# An antibody Fv against a Halobacteriales cupin

The starting design was an antibody Fv modelled across an acidic, loop-rich face of a cupin from Halobacteriales. All structures and binding effects described here were computed, and none is an experimental finding.

Target sequence: MKHIAIDDVREDPHPMGVNQDRRPVTDALNAEDVTVVRFDLSPGEQFSGGLHTHHDQEEVFYIVEGTATFDVGPEPDEDHAEGHASERPETEAVEVFAGEVIRFPPGQFQCGRNRSDGQVVGLAIAAPDSRHDWEALESFAPCSECDGITSHGVREPDDGMVVYCNVCGNELQVA

Starting design: VH: DVQLQESGPSLVKPSQTLSLTCSVTGDSVTNLAWSWIRKFPGNRLEYMGYVLKKGSTRYNPSLKSRISITRDTSKNQYYLDLNSVTTEDTATYYCANILGEYWGQGTLVTVSA VL: DIVLTQSPATLSVTPGNSVSLSCRASQSVLSVVHWYQQKSHESPRLLIKYAYILESGIPSRFRGRGRGTRFRLSINSVETEDFGMYFCQQNHKMRHTFGGGTKLEIK

Predicted starting complex, target first:
């Protein structure tokens, strides 16, 4: 067994700079079957770089402090009753208060953020697996070569994270 | 409005090069990424390749070194060259932008002796 | 190569009824699947992108769903203008392939 204070886990800020106080508890515990990350978000920060999903995992957020706002995409296994004329999945804003949880099945796009004027502390839990399979991650972002919002994948070379357009292969620059 | 028009020969002999032109109006050829798609007899569609805004190309591996996609910004056109054609290359050829938002009318090309 | 298998090959329907068209990928393509309509003597027309995002100008009776390897296009209350061919396409990891198509015809 392993026992550690999360505040002693080294910060691992998001590669795109959308959060700073990100603590990968999974690695500190040598967890094998579950991903656990604690976030402490300042006003305007986000849990993720943008609207995304993990096709290989479900994800649960437990909000410990403050109120988080999640932009939530449609369920992938249901017919959508209304069409969208947008370049990306249409989302609903869902507020998640301290003491509450929200779950995203594989394939449901989401992006959580701090739209409040205080801190948001949340615990992200994903399973199965203690590491994200970057091959199963999908996000929506602008592609300058396609001149539109396109689906993007992620790969993790030795030098860090690369986000690329699934349509044309153009690589999105990460700060 | 963006409009696309294919032009070129309707008949090409085996072993020759099939050359098609796509004329773009309503936007600059450098403002979008452009593709070629073909439809065989029997309603099978095949994605042939594309040219990006920056000029880079990517081709269907099944066409390998037979295919070339180029563009001419002064004429606002982009082109398909398919080398060493056989009767199996008989199809209706379409130009389109990479996202499939705009399509040409299609041009039937028959490869026959 | 990623193979897209569409079924049924032909679907006969009376206008006013609803239908569902299937597209199955030989391996996961995430949500990177698009649907096209092609009527007789016309060019393909983009209907739905990325599994369920409706293209501008397309009627809301067209709906999509799916992820990974299984995708569906639904047409709620088919109209006479909807008859023709329907193709799915994927471009996961810049690999661009089409399905074999489903012909929607009047019953």
């Amino acid at each position: 067994m392993k026992h550690i204070a999360i505040d002693d886990v080294r910060e691992d800020p998001h590669p795109m700079g959308v959060n700073q106080d990100r603590r990968p508890v999974t690695d500190a515990l040598n967890a094998e079957d579950v991903t656990v990350v604690r976030f402490d978000l300042s006003p305007g920060e986000q849990f993720s770089g943008g609207l995304h999903t993990h096709h290989d995992q479900e994800e649960v957020f437990y909000i410990v402090e403050g109120t988080a706002t999640f932009d939530v995409g449609p369920e992938p296994d249901e017919d959508h009753a209304e069409g969208h004329a947008s370049e990306r999945p249409e989302t609903e804003a869902v507020e998640v208060f301290a003491g509450e949880v929200i779950r995203f099945p594989p394939g449901q796009f989401q992006c959580g953020r701090n739209r409040s004027d205080g801190q948001v502390v949340g615990l992200a839990i994903a399973a199965p697996d203690s590491r994200h399979d970057w091959e199963a991650l999908e996000s929506f972002a602008p592609c300058s070569e396609c001149d539109g919002i396109t689906s993007h994948g992620v790969r993790e070379p030795d030098d860090g994270m690369v986000v690329y357009c699934n349509v044309c292969g153009n690589e999105l620059q990460v700060a | 409005d963006v409009q696309l028009q294919e032009s070129g020969p309707s008949l090409v002999k085996p072993s020759q090069t099939l050359s098609l032109t796509c004329s773009v109006t309503g936007d600059s050829v450098t403002n979008l990424a452009w593709s070629w798609i073909r439809k065989f007899p029997g309603n099978r569609l095949e994605y042939m390749g594309y040219v990006l805004k920056k000029g880079s190309t990517r081709y269907n591996p099944s066409l390998k070194s037979r295919i070339s996609i180029t563009r001419d910004t002064s004429k606002n056109q982009y082109y398909l060259d398919l080398n060493s054609v056989t009767t199996e290359d008989t199809a209706t050829y379409y130009c389109a932008n990479i996202l499939g938002e705009y399509w040409g009318q299609g041009t039937l090309v028959t490869v026959s002796a | 190569d990623i193979v897209l298998t569409q079924s049924p090959a032909t679907l006969s329907v009376t206008p006013g009824n609803s239908v569902s068209l299937s597209c199955r990928a030989s391996q996961s393509v995430l949500s990177v699947v698009h649907w096209y309509q092609q009527k007789s003597h016309e060019s393909p027309r983009l209907l739905i992108k990325y599994a369920y995002i409706l293209e501008s100008g397309i009627p809301s009776r067209f709906r999509g769903r799916g992820r990974g390897t299984r995708f569906r296009l639904s047409i709620n209350s088919v109209e006479t203008e909807d008859f023709g061919m329907y193709f799915c396409q994927q471009n996961h990891k810049m690999r661009h392939t089409f399905g074999g198509g489903t012909k929607l015809e009047i019953k």

Numbering runs sequentially along each chain; H: and L: mark heavy- and light-chain residues, and target residues have no prefix. The heavy-chain loops and CDR-L3 gathered around Glu145, Cys146 and Asn166–Cys168. CDR-L1 met His55 and Glu138, while CDR-L2 and the nearby framework lay along the Pro74–Pro89 loop. Each trial was compared with the best design so far, called the working design.

1. The first trial put histidine in place of L:Tyr52, which lay against Pro74, His80 and Pro89, and tyrosine in place of L:His96, which touched Val167 and hydrogen-bonded to its backbone. Predicted binding was essentially unchanged, and the starting design was retained. L:Tyr96 preserved the bond, while L:His52 only grazed the loop. A new bond from H:Lys54 to Asn170 may have offset the lost packing.

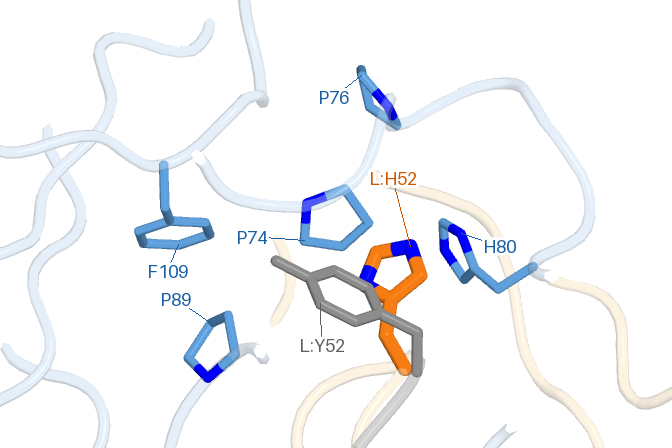
Histidine in place of L:Tyr52 near Pro74, His80 and Pro89, with the old side chain gray, the new one orange and target residues blue. The close-ups each come from a single predicted structure, whose polar contacts are dashed; some don't hold up in repeat predictions, and the text doesn't count them.

2. Valine was tried in place of H:Tyr50, which contacted Cys168 and hydrogen-bonded to its backbone, with aspartate in place of L:Tyr52, beside Pro74. The variant was a poorer predicted binder and was dropped. H:Val50 made no lasting contact and L:Asp52 merely brushed His80, so the loss of either ring could have been responsible.

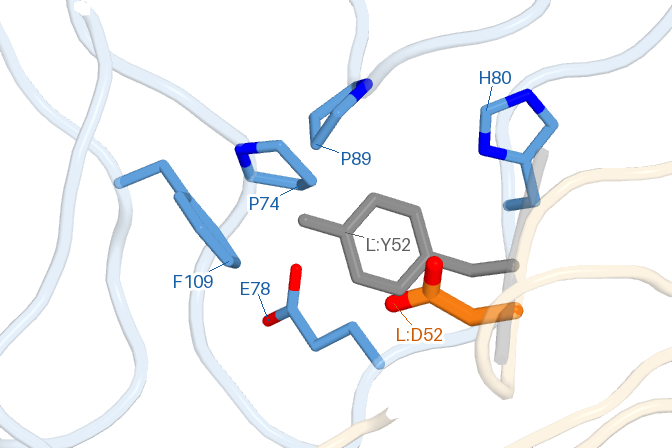
Aspartate in place of L:Tyr52, with Pro74, Glu78 and His80.

3. Phenylalanine went in place of H:Tyr50 (at Cys168), serine in place of L:Tyr52 (at Pro74), and isoleucine in place of both L:Leu54 (at Gly83) and L:His96 (at Val167). The calculation strongly disfavored the set. H:Phe50 still touched Cys168, but neither it nor L:Ile96 could hydrogen-bond through its side chain, and L:Ser52 and L:Ile54 lost steady contact. The missing bonds to the target backbone probably contributed.

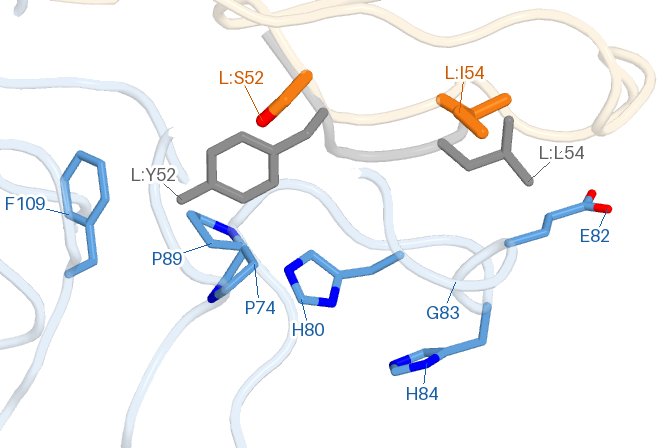
Isoleucine in place of L:Leu54 and serine in place of L:Tyr52, near His80, Gly83 and Pro89.

4. This trial combined leucine in place of both H:Tyr50 and H:Ile98, proline in place of H:Leu99, and threonine in place of L:Ser56. The heavy-chain residues had covered Cys146, Val167 and Cys168; the serine had skimmed Ala85. The combination was predicted to be severely damaging and was discarded. No reliable binding mode emerged, though proline may have distorted CDR-H3 over this nonpolar patch.

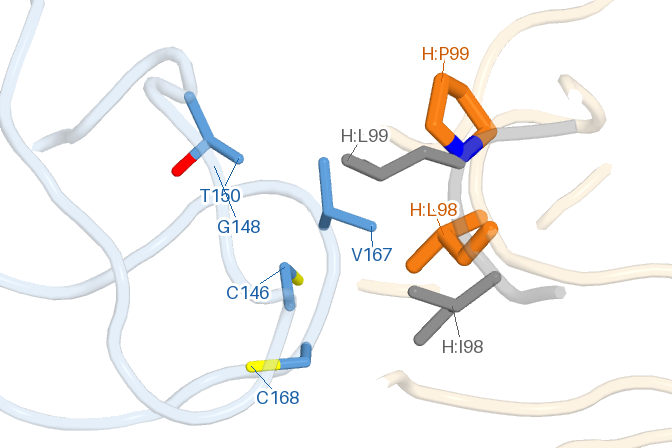
Leucine in place of H:Ile98 and proline in place of H:Leu99, overlaid on the earlier pose near Cys146 and Val167.

5. Tryptophan in place of H:Leu52, which sat against Glu145 and Cys168, accompanied threonine in place of L:Ser56, near Ala85. A much weaker binder was expected, and neither replacement was kept. The model could not place the variant with confidence; the indole may have been too bulky for the leucine's site.

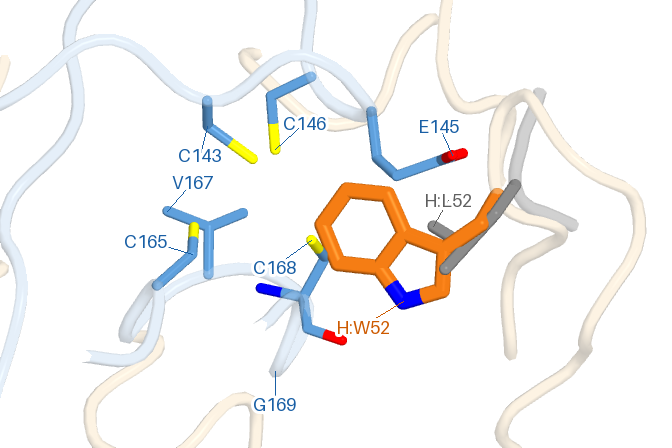
Tryptophan in place of H:Leu52, overlaid on the earlier pose near Glu145 and Cys168.

6. The replacements were tyrosine in place of H:Ala33 (just reaching Glu145), isoleucine in place of H:Tyr50 (at Cys168), asparagine in place of H:Lys53 (bonded to Ser144 and Glu145), and threonine in place of L:Leu54 (at Gly83). Together they were predicted to destabilize the complex greatly. With the pose uncertain, no single cause could be identified.

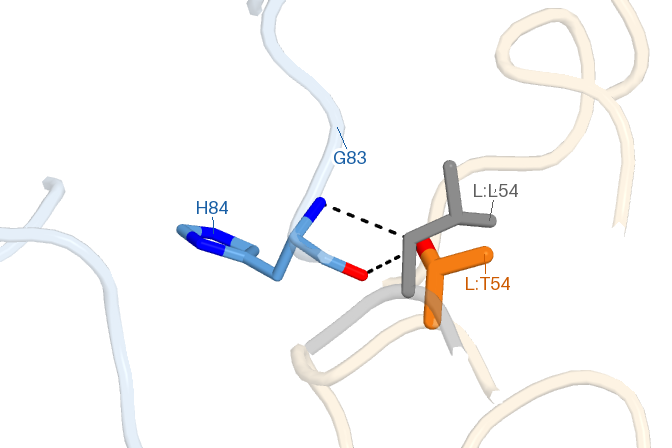
Threonine in place of L:Leu54, with Gly83 and His84.

7. Phenylalanine was introduced in place of L:Leu30, which touched His55, Ala136 and Glu138, and tryptophan in place of L:Tyr52, which touched Pro74, His80 and Pro89. The pair was heavily disfavored by the calculation. Both side chains were larger, but without a dependable pose, crowding remained a conjecture.

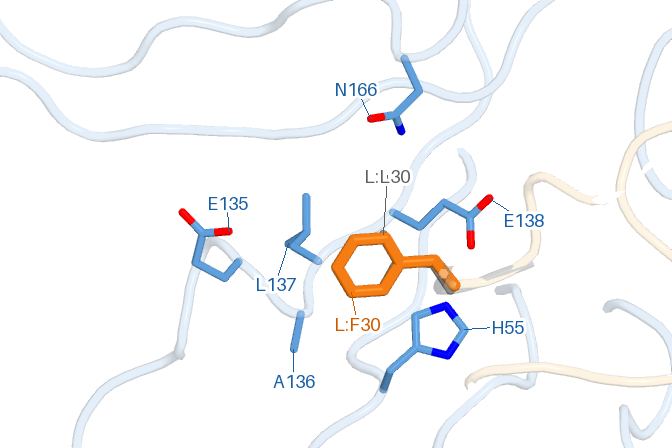
Phenylalanine in place of L:Leu30, overlaid on the earlier pose near His55, Ala136 and Glu138.

8. Aspartate in place of L:Ser31, a hydrogen-bonding partner of Glu138, was paired with arginine in place of L:Tyr52, beside Pro74. This gave a far poorer predicted binder, leaving the working design unchanged. No trustworthy complex was obtained, but a carboxylate next to Glu138 would plausibly have been repelled.

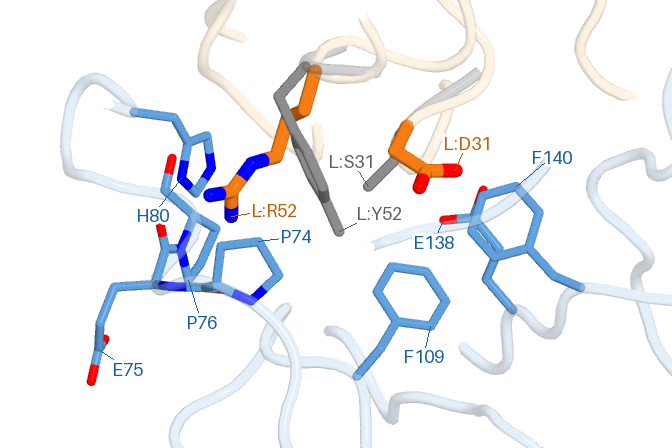
Arginine in place of L:Tyr52 and aspartate in place of L:Ser31, overlaid on the earlier pose near Pro74 and Glu138.

9. Proline went in place of both H:Leu32 (against Asp147) and H:Ala33 (near Glu145), methionine in place of L:Val32 (against Asn166), and asparagine in place of L:Leu54 (against Gly83). The set was predicted to be highly damaging and was abandoned. Its placement was unresolved; consecutive prolines may have strained CDR-H1.

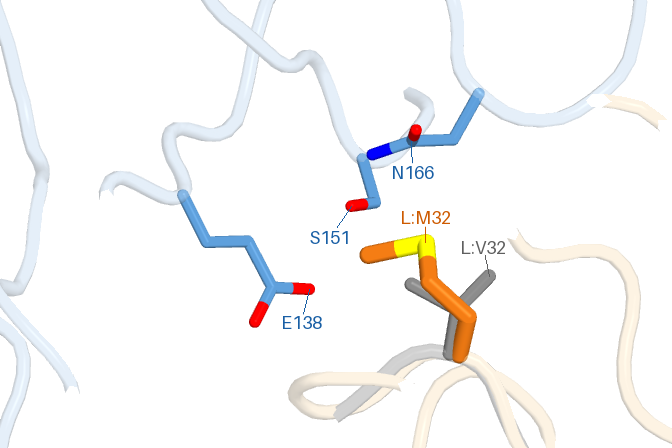
Methionine in place of L:Val32, overlaid on the earlier pose near Glu138, Ser151 and Asn166.

10. Serine was tried in place of H:Lys54, whose backbone bonded to Glu145, and glutamine in place of L:Met94, which paired with the Asn166 backbone and touched Cys168 and Gly169. The variant was a better predicted binder and became the working design. H:Ser54 added a side-chain hydrogen bond to Glu145, and the L:Gln94 amide bonded to the backbone of Cys165 and Asn166. Both probably helped by supplying polar partners while preserving the main-chain bonds.

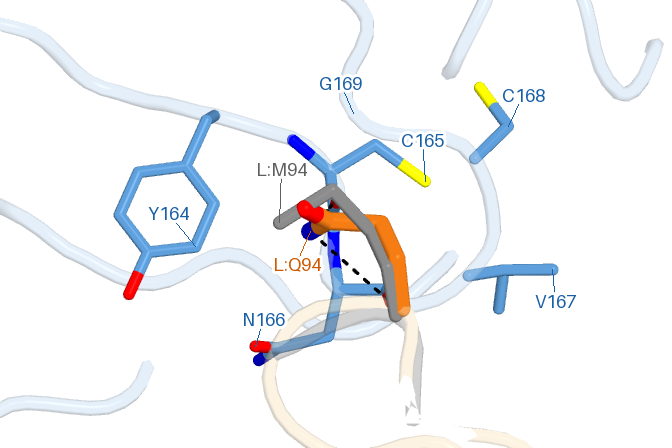
Glutamine in place of L:Met94, beside Cys165, Asn166 and Cys168.

11. Arginine in place of L:Val32, then against Ser151 and Asn166, came with phenylalanine in place of L:Leu54, then only grazing Ser86. A far weaker binder was expected, so neither was adopted. The model found no convincing arrangement, perhaps because arginine could not fit the space valine had occupied.

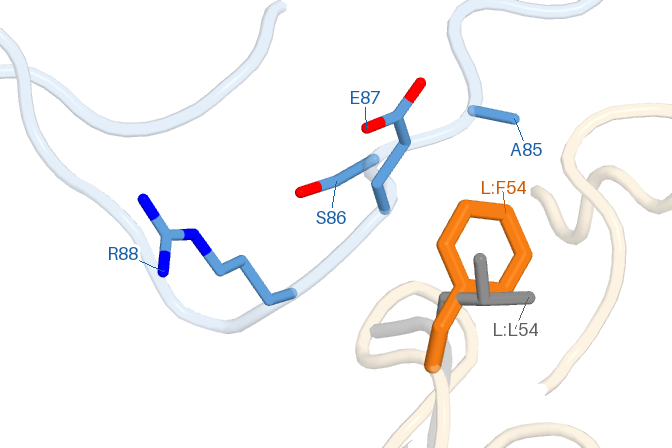
Phenylalanine in place of L:Leu54, overlaid on the earlier pose near Ala85, Ser86 and Glu87.

12. This trial put tyrosine in place of L:Leu30, which contacted His55 and Glu138, and asparagine in place of L:Leu54, at the edge of Ser86. The pair was predicted to stabilize the complex and was carried forward. L:Tyr30 hydrogen-bonded to the Glu135 backbone, while L:Asn54 settled against Gly83–Ala85 and formed main-chain bonds with His84 and Ser86. L:Lys49 and L:Ser60 also bonded to that loop, suggesting that its closer engagement contributed.

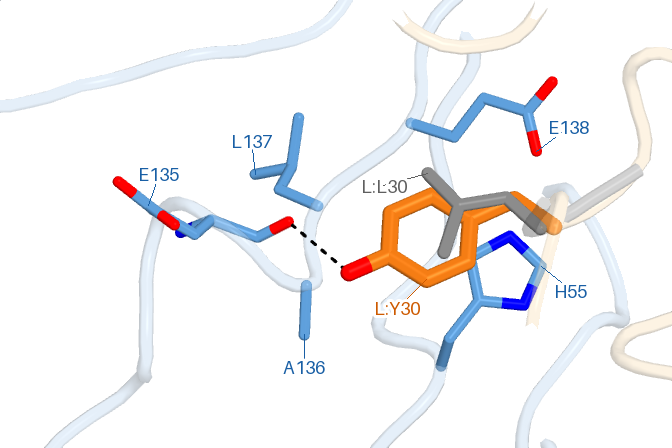
Tyrosine in place of L:Leu30, with His55, Glu135 and Ala136.

13. Leucine returned in place of both L:Tyr30 (bonded to Glu135) and L:Asn54 (bonded to His84 and Ser86), with phenylalanine in place of both L:Tyr52 (at Pro74 and Pro76) and L:His96 (bonded to Val167). The calculation strongly disfavored this variant, and it was set aside. L:Phe52 gained packing, but all of those hydrogen bonds disappeared. Nonpolar contact apparently could not make up for their combined loss.

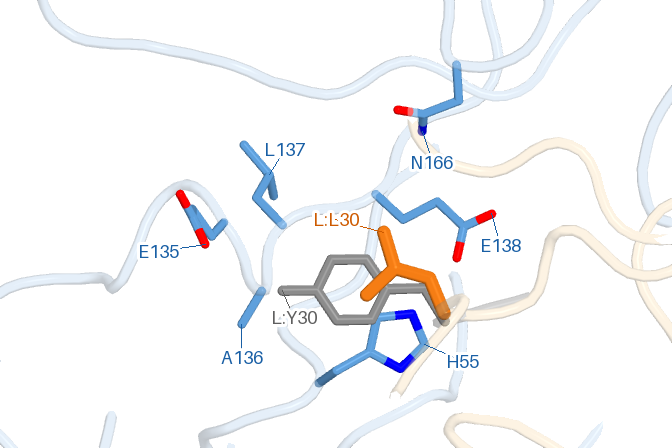
Leucine in place of L:Tyr30, with His55, Glu135 and Glu138.

14. The replacements were leucine in place of H:Tyr50 (bonded to Cys168), tyrosine in place of H:Leu52 (against Glu145 and Cys168), and tryptophan in place of both H:Arg58 (brushing Cys168 and Gly169) and L:Tyr50 (against Phe140, Thr150 and Ser151). They were predicted to destabilize the complex severely and were not kept. The pose was unreliable; added bulk and the missing H:Tyr50 hydroxyl were both possible causes.

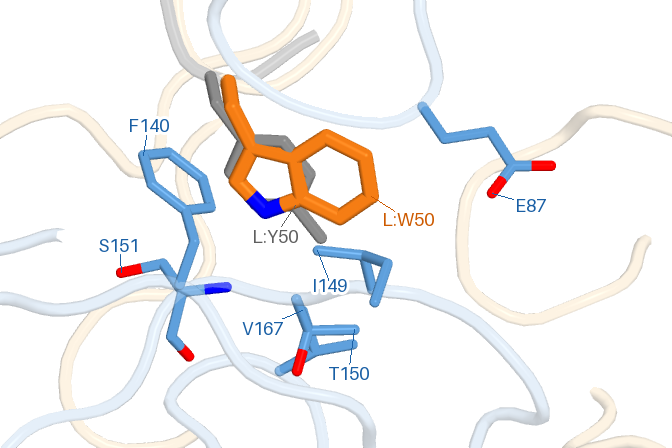
Tryptophan in place of L:Tyr50, overlaid on the earlier pose near Phe140, Thr150 and Ser151.

15. Asparagine went in place of H:Arg58 (brushing Cys168 and Gly169), leucine in place of L:Tyr30 (bonded to Glu135), methionine in place of L:Ile53 (against Ser86, Arg88 and Pro89), and tyrosine in place of L:Gln94 (bonded to Cys165 and Asn166). The combination was predicted to be advantageous and became the working design. L:Tyr94 lay against Tyr164 and kept the main-chain bond to Asn166, L:Met53 reached Phe140, and L:Lys49 gained a salt bridge to Glu87. H:Asn58 made no persistent contact, and L:Leu30 regained Glu138. Broader packing was a plausible reason, and the L:Tyr30 bond seemed dispensable.

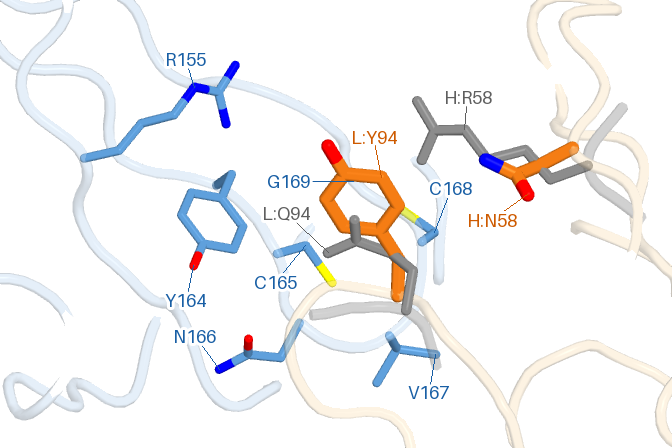
Tyrosine in place of L:Gln94 and asparagine in place of H:Arg58, near Tyr164, Asn166 and Cys168.

16. Leucine was tried in place of H:Lys53, which bonded to Ser144 and Glu145 and by then formed a salt bridge with Asp147, and methionine in place of L:Tyr94, which lay against Tyr164. The result was a much poorer predicted binder, and the working design stood. Both positions kept their main-chain bonds, but the Ser144 bond, the salt bridge and the tyrosine's contact with Tyr164 were lost, which probably explained the decline.

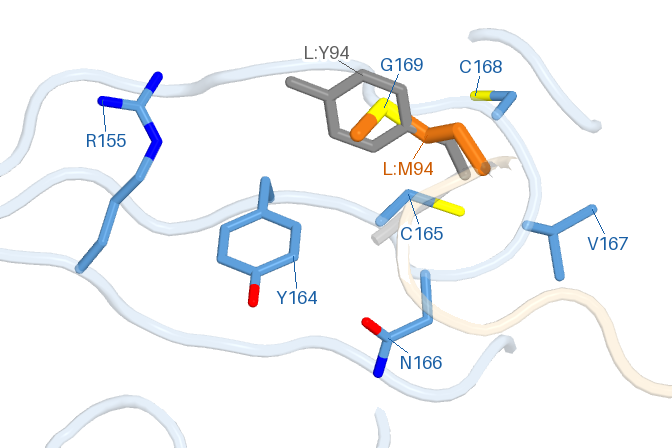
Methionine in place of L:Tyr94, with Tyr164, Asn166 and Cys168.

The best design came from trial 15 and was a far better predicted binder than the start. It carried the new residues H:Ser54, H:Asn58, L:Met53, L:Asn54 and L:Tyr94.

Final design: VH: DVQLQESGPSLVKPSQTLSLTCSVTGDSVTNLAWSWIRKFPGNRLEYMGYVLKSGSTNYNPSLKSRISITRDTSKNQYYLDLNSVTTEDTATYYCANILGEYWGQGTLVTVSA VL: DIVLTQSPATLSVTPGNSVSLSCRASQSVLSVVHWYQQKSHESPRLLIKYAYMNESGIPSRFRGRGRGTRFRLSINSVETEDFGMYFCQQNHKYRHTFGGGTKLEIK

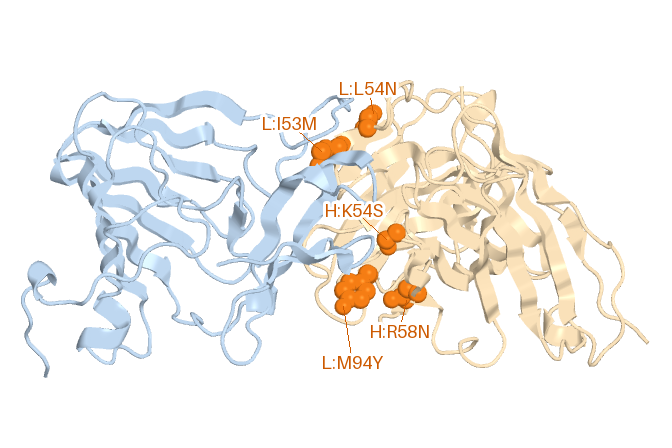
The final complex, with the target pale blue, the binder pale orange and side chains that differ from the start as orange spheres.

Because replacements always came in groups, the preferences of this target were inferred. Around Cys146, Val167 and Cys168, the predictions favored aliphatic side chains at H:52, H:98 and H:99, with hydrogen bonds to the target backbone from H:Tyr50 and a polar ring at L:96. They favored tyrosine at L:94 against Tyr164, and L:Tyr50 and L:Met53 against Phe140. The acidic residues suited cationic or hydroxyl partners: H:Lys53 for Asp147, L:Lys49 for Glu87, framework arginines for Asp79 and L:Ser31 for Glu138. Asparagine at L:54 accompanied closer pairing with the Gly83–Ser86 backbone, while L:30 accepted leucine or tyrosine. The calculation disfavored every variant that removed H:Tyr50, enlarged H:Leu52 or L:Val32, put proline into the heavy-chain loops, or placed aspartate beside Glu138.